A helical surface that mixes greasy side chains with amides and charges posed a chemical problem: a binder had to cover the nonpolar parts without stranding polar groups away from water. The target here was prefoldin subunit beta, and the binder was an 86-residue helical miniprotein.

Target sequence: MDNPNTQDIQALVQELQLARNQIQTVSTQINEISLTLESLSKQDKNRPVFRAVGNLLLEVDDRDELVNELSTSKETFESHLQRMVERENELRSQYDSVVSSME

Starting binder sequence: MSEEERRLRRLLEEYERLSRELRELAEELKEEAGDEKAYRNIMDSADFHDFMIEPVLGNPDKVAQVVSFVRQQIEVAKSKLERARQ

Computed backbone of the complex, before any changes:
């Protein structure tokens, strides 16, 4: 049976890895939204915009509304990313504390 | 229904089931262990997973990634609850 400090370290590593993977995924989504917004800003306003819904491409009725939706989503992802980074920092501090208590 | 559509439907059904399980585990951590911080962290994450999945509903690989995050968080929550019961 592992001692309690070993179990605490294993649990903290598991949580840290989950946090890091989620941060990477959210960061990627933010970048994708940013690229989409940049592309929309460069496209001729008279050309149609399509969005993928499953296997279908559907024409966007209101391009300004799509921009607002994407911008709001980006802000939400950025806000949660900040909380995820804070959580990762807390987990690292807990990890360091447990390791220090073993030394 | 195409194979991709069947896979997506199964993944979304799994997401719903796992999201419920995760929230139930959070409630158990609050009620049994008194762990309010784990409760709030898990519930915030569960709400955010709903937000993450909405824009990617047509992409099975991205849905599967969110499902994978929920599964991993369930394992963490179960581990915390088990330690609290010792």
């Amino acid at each position: 049976m592992d001692n309690p400090n070993t179990q605490d370290i294993q649990a903290l590593v598991q949580e840290l890895q989950l946090a890091r993977n989620q941060i990477q995924t959210v960061s990627t989504q933010i970048n994708e939204i940013s690229l989409t917004l940049e592309s929309l800003s460069k496209q001729d306003k008279n050309r149609p915009v399509f969005r993928a819904v499953g296997n279908l491409l559907l024409e966007v009725d209101d391009r300004d509304e799509l921009v607002n939706e994407l911008s709001t989503s980006k802000e939400t992802f950025e806000s949660h990313l900040q909380r995820m980074v804070e959580r990762e920092n807390e987990l690292r501090s807990q990890y360091d504390s447990v390791v220090s208590s073993m030394e | 229904m195409s194979e991709e559509e069947r896979r997506l439907r199964r993944l979304l059904e799994e997401y719903e089931r796992l999201s419920r399980e995760l929230r139930e585990l959070a409630e158990e951590l609050k009620e049994e262990a008194g762990d309010e911080k784990a409760y709030r962290n898990i519930m915030d994450s569960a709400d955010f997973h709903d937000f993450m999945i909405e824009p990617v509903l047509g992409n099975p690989d991205k849905v599967a990634q969110v499902v994978s995050f929920v599964r991993q968080q369930i394992e963490v929550a179960k581990s915390k609850l088990e330690r609290a019961r010792q």

Every effect described here came from how a structure prediction rated the interface, and neither the structures nor the outcomes were confirmed by experiment. Each mutant was made from the running best and compared with it.

## Mutant p.Met52Val

We began in the binder's second helix with p.Met52Val, and predicted affinity was far lower. Methionine had rested against target Val26, whereas the valine mutant could not be placed reliably on the target. That left no new contacts to inspect, though a short, branched side chain may have lacked the reach or suited the helix less well. The starting design remained the running best.

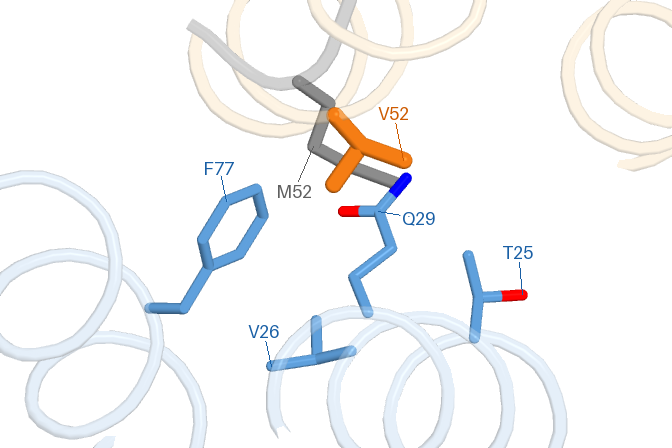
The p.Met52Val site, with the old side chain in gray, the new one in orange, and target Thr25, Val26, Gln29 and Phe77 in blue. Each close-up shows one of several predicted models, with close polar atoms joined by dashes; the text follows the consensus of the predictions, so the two can differ.

## Mutant p.Ser45Asp

With p.Ser45Asp, also in helix 2, predicted affinity was higher, and this mutant became the running best. Serine had found no lasting partner. Aspartate formed a hydrogen bond to target His80 and a salt bridge with target Arg87, so its negative charge probably complemented this basic patch. Nearby, binder Phe48 gained contact with target Thr76, and binder Met52 with target Phe77.

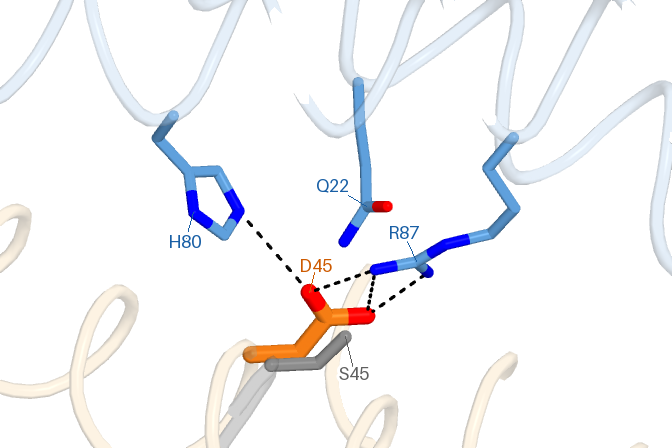
Mutation p.Ser45Asp beside target Gln22, His80 and Arg87.

## Mutant p.Val76Lys

Over in helix 3, p.Val76Lys lowered predicted affinity and was dropped. Valine had lain against target Gln14 and Glu15. You might have expected lysine to pair with that glutamate, but it only touched it. Meanwhile binder Lys80 lost its salt bridge to the same glutamate, and binder Gln73 lost contact with target Leu18, suggesting that the long, charged newcomer disturbed its neighbours.

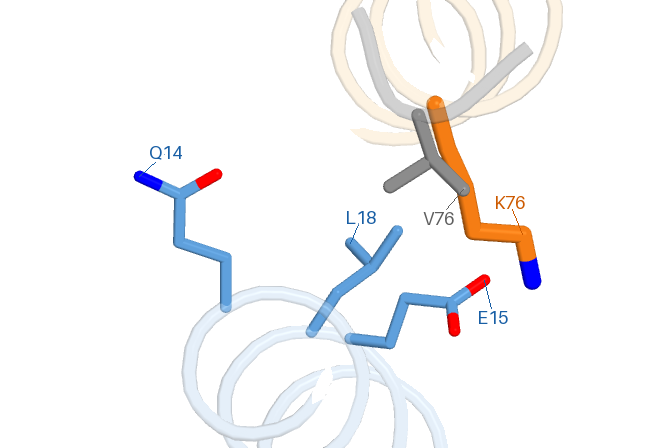
Mutation p.Val76Lys with target Gln14, Glu15 and Leu18.

## Mutant p.Phe69His

Predicted affinity was essentially unchanged by p.Phe69His in helix 3. Histidine covered target Asn21, Gln22 and Thr25, as phenylalanine had, and added a hydrogen bond to that threonine, while binder Val76 reached target Leu18. The new bond may only have repaid the cost of taking a polar ring out of water. Phenylalanine stayed.

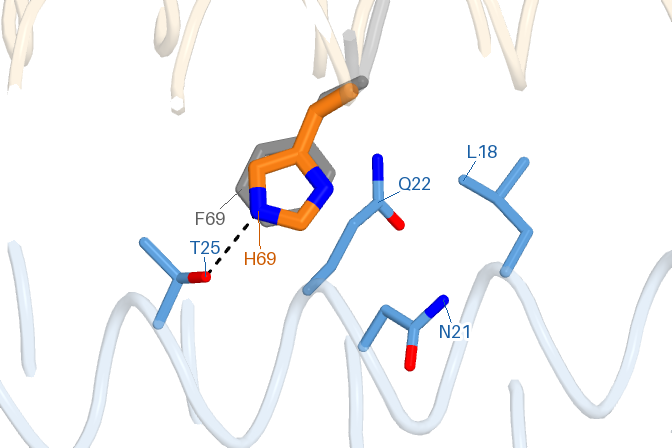
Target Leu18, Asn21, Gln22 and Thr25 around p.Phe69His.

## Mutant p.Ser79Ile

Farther along helix 3, p.Ser79Ile left predicted affinity about level and was not kept. Serine had grazed target Ala11 and Gln14, and isoleucine settled against the alanine. Covering so small a side chain probably offered little.

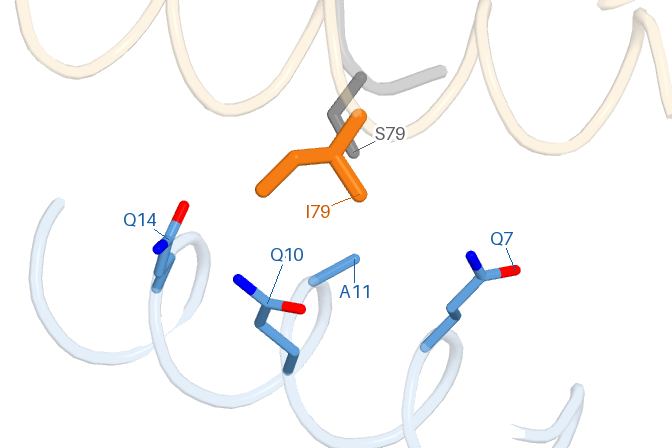
Mutation p.Ser79Ile near target Gln7, Gln10, Ala11 and Gln14.

## Mutant p.Gly58Asn

In a binder loop, p.Gly58Asn made no real difference to predicted affinity. Glycine had only brushed target Gly54, while asparagine leaned on it and hydrogen-bonded to its backbone. Water may have served that backbone equally well. The running best kept its glycine.

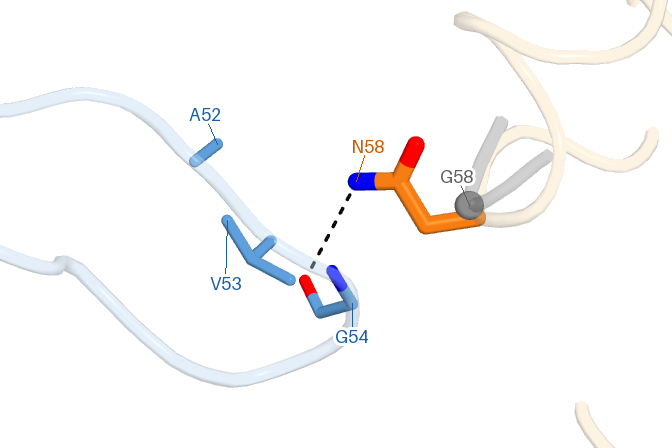
Mutation p.Gly58Asn alongside target Ala52, Val53 and Gly54.

## Mutant p.Arg83Ala

Near the end of the binder's third helix, p.Arg83Ala gave much the same predicted affinity. Arginine had made only glancing contact with target Ala11, and alanine had no persistent contact, so there was apparently little to lose. Arginine was retained.

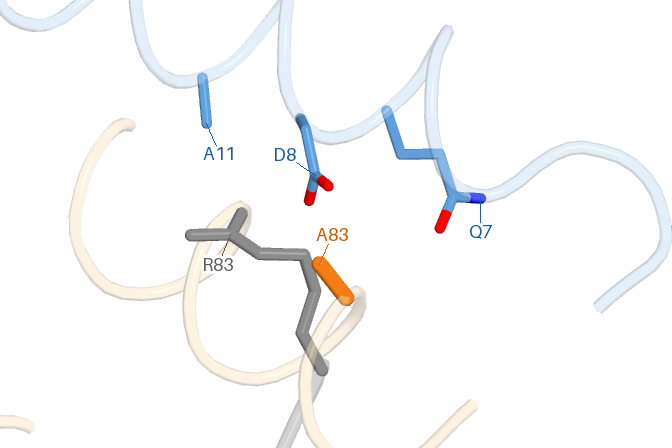
Binder mutation p.Arg83Ala with target Gln7, Asp8 and Ala11.

## Mutant p.Phe48Glu

Back in helix 2, p.Phe48Glu sent predicted affinity far lower and was discarded. The ring had spread across target Val26, Thr76, Phe77 and His80. Of these, glutamate held only the histidine, adding a hydrogen bond to it and a salt bridge with target Arg83. Binder Pro55 gained contact with target Phe77, but binder Asp45 lost its hydrogen bond to target His80. The likely lesson was that new polar bonds could not compensate for putting a charge where nonpolar packing had been.

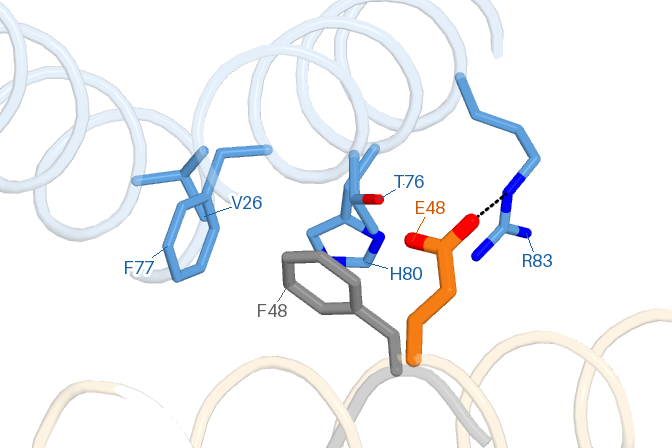
Mutation p.Phe48Glu among target Val26, Thr76, Phe77, His80 and Arg83.

## Mutant p.Val76Glu

For p.Val76Glu in helix 3, predicted affinity came out lower, so valine stayed. Where valine had met target Gln14 and Glu15, glutamate met target Glu15 and Leu18, bringing negative charges close together. Binder Gln65 also lost its hydrogen bond to target Thr25. Repulsion may have contributed, but lysine had fared poorly too, so the broader inference was that this spot preferred a compact, uncharged side chain.

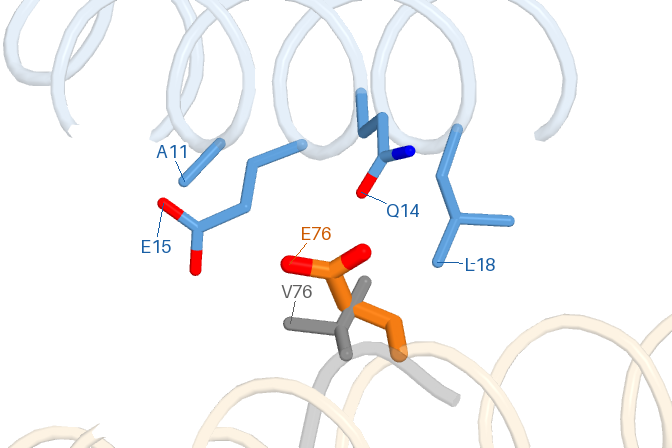
Target Ala11, Gln14, Glu15 and Leu18 around p.Val76Glu.

## Mutant p.Phe69Leu

The helix 3 mutation p.Phe69Leu brought higher predicted affinity and joined Asp45 in the running best. Leucine touched the same target residues as phenylalanine, Asn21, Gln22 and Thr25, so the visible changes lay elsewhere. Binder Asp45 gained a hydrogen bond to target Gln22, and binder Met52 made contact with target Val26. Binder Gln72 traded contact with target Leu18 for a hydrogen bond to target Asn21, while binder Gln65 lost its bond to target Thr25. Perhaps leucine let the helices settle together in a way that neither flat ring, phenylalanine or histidine, had allowed.

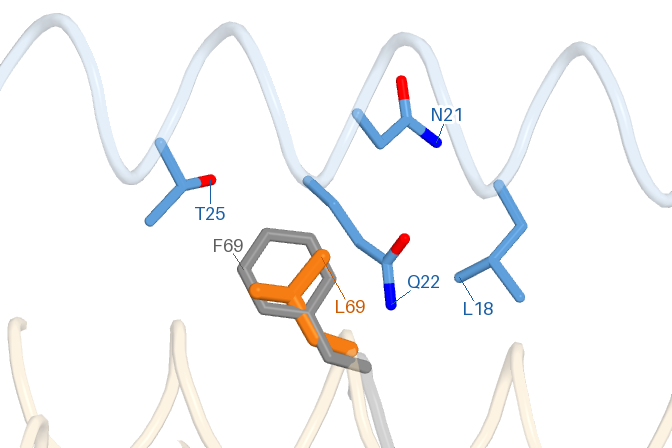
Mutation p.Phe69Leu with target Leu18, Asn21, Gln22 and Thr25.

## Mutant p.Lys80Arg

Predicted affinity held steady with p.Lys80Arg in helix 3. Both side chains formed a salt bridge with target Glu15, suggesting that either positive group could do the job. Lysine remained in place.

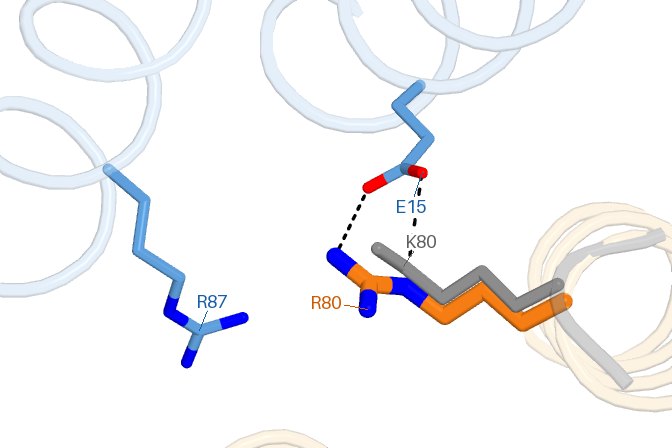
Mutation p.Lys80Arg near target Glu15 and Arg87.

## Mutant p.Asn41Gln

Lengthening an amide in helix 2 through p.Asn41Gln left predicted affinity about where it was. Glutamine lay against target Arg87 just as asparagine had, and the extra methylene found no new partner. The mutation was not carried forward.

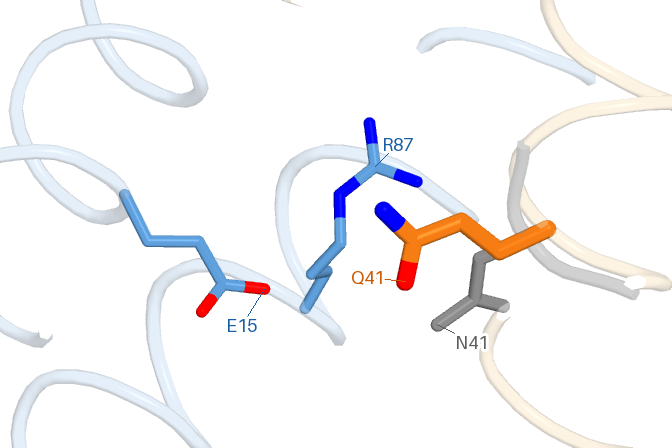
Mutation p.Asn41Gln with target Glu15 and Arg87.

## Mutant p.Phe51Tyr

With p.Phe51Tyr in helix 2, predicted affinity was similar, and phenylalanine was kept. Both rings covered target Ser73, Thr76 and Phe77, and tyrosine added a hydrogen bond to the serine. The shared ring packing seemed to matter more than the hydroxyl.

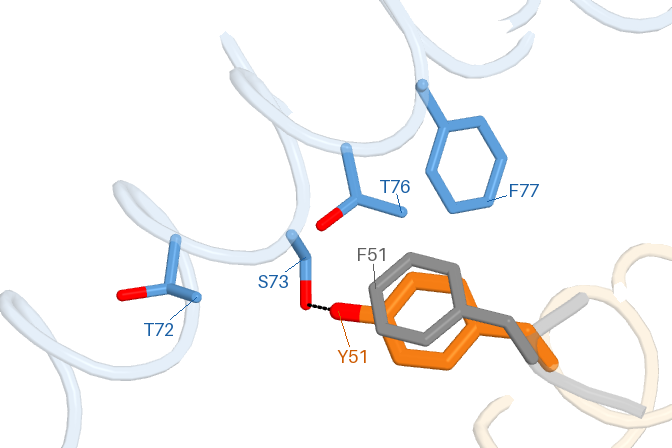
Target Thr72, Ser73, Thr76 and Phe77 beside p.Phe51Tyr.

## Mutant p.Phe48Ile

The helix 2 mutation p.Phe48Ile scarcely altered predicted affinity and was not adopted. Phenylalanine had reached target Val26, Thr76, Phe77, His80 and Met84, of which isoleucine retained only Phe77 and His80. Binder Asp44 also lost its salt bridge with target Arg83. Set beside the glutamate mutant, this suggested that nonpolar character mattered more here than an aromatic ring or the breadth of its contacts.

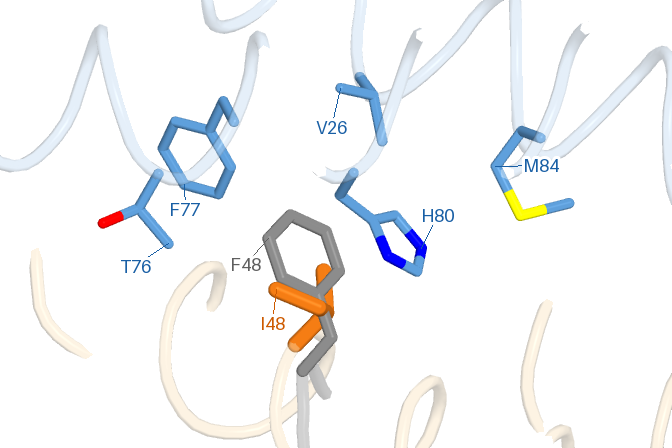
Mutation p.Phe48Ile among target Val26, Thr76, Phe77, His80 and Met84.

## Mutant p.Arg83Gly

No clear change in predicted affinity followed p.Arg83Gly in the binder's third helix. By now the arginine lay against target Asp8 and Ala11 and formed a salt bridge with the aspartate, all of which glycine gave up. As with alanine, this position appeared to contribute little, perhaps because it was exposed near the chain's end. The running best kept arginine.

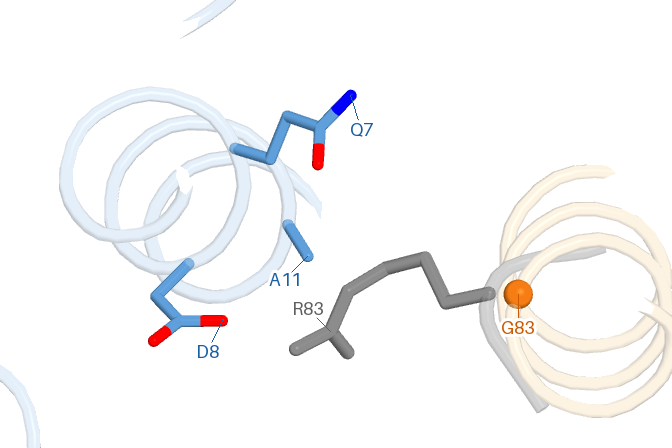
Binder mutation p.Arg83Gly near target Gln7, Asp8 and Ala11.

## Mutant p.Glu75Asn

After p.Glu75Asn in helix 3, predicted affinity was effectively the same, so glutamate stayed. Both side chains merely skimmed target Gln14, consistent with a peripheral role. Binder Ser79 picked up a hydrogen bond to that glutamine without evident benefit.

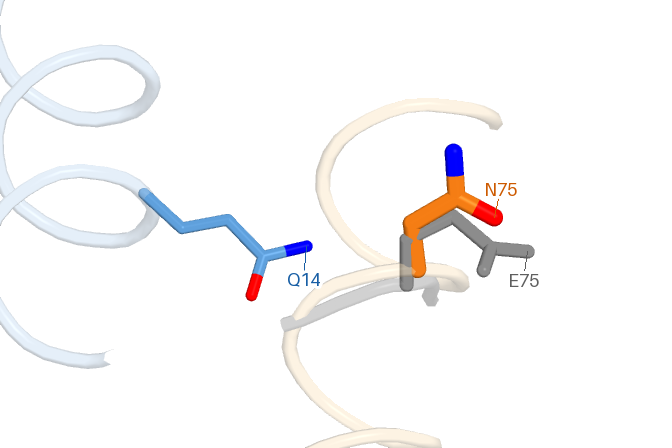
Mutation p.Glu75Asn beside target Gln14.

## Mutant p.Pro55Phe

In helix 2, p.Pro55Phe gave higher predicted affinity and became the running best. Proline had made no sustained contact, whereas phenylalanine nestled against target Gln29, Ile33, Leu70, Ser73 and Phe77. Binder Met52 lost contact with target Val26, but covering this largely nonpolar patch probably outweighed that. Removing proline may also have eased the helix, an effect this mutant could not separate from the packing.

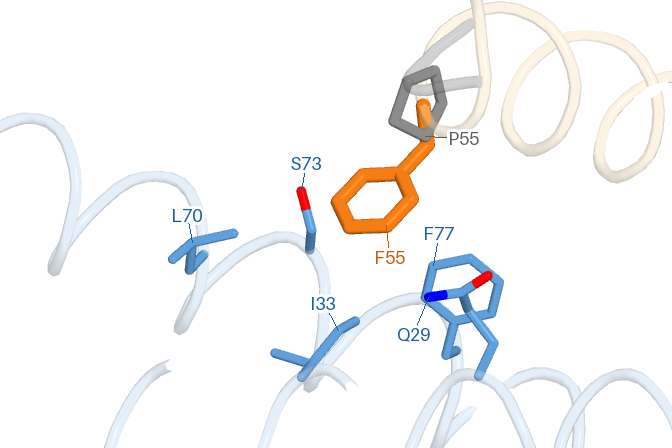
Mutation p.Pro55Phe with target Gln29, Ile33, Leu70, Ser73 and Phe77.

## What the predictions favored

The overall best design carried p.Ser45Asp, p.Phe69Leu and p.Pro55Phe, and its predicted affinity was far higher than that of the start, with a confidently modelled interface.

Final binder sequence: MSEEERRLRRLLEEYERLSRELRELAEELKEEAGDEKAYRNIMDDADFHDFMIEFVLGNPDKVAQVVSLVRQQIEVAKSKLERARQ

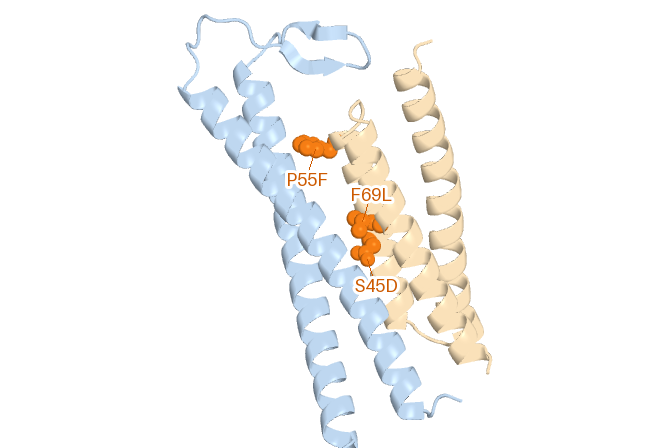
The whole final complex, with the target in pale blue, the binder in pale orange, and side chains that differ from the start as orange spheres.

So what did this target want? The predictions favored a nonpolar face on binder helix 2, with Phe48, Phe51, Met52 and Phe55 gathered around target Phe77. Isoleucine was tolerated at binder position 48, and tyrosine at 51. Beside that face, they favored aspartate at binder position 45, within reach of target Gln22, His80 and Arg87.

On binder helix 3, they favored leucine at 69 against target Asn21, Gln22 and Thr25, and a compact valine at 76 against target Gln14, Glu15 and Leu18. Either lysine or arginine at binder position 80 paired with target Glu15. Extra contacts at the margins earned little. What the predictions advised against was shortening binder Met52 to valine, placing an acid at binder position 48, or putting a charge of either sign at binder position 76.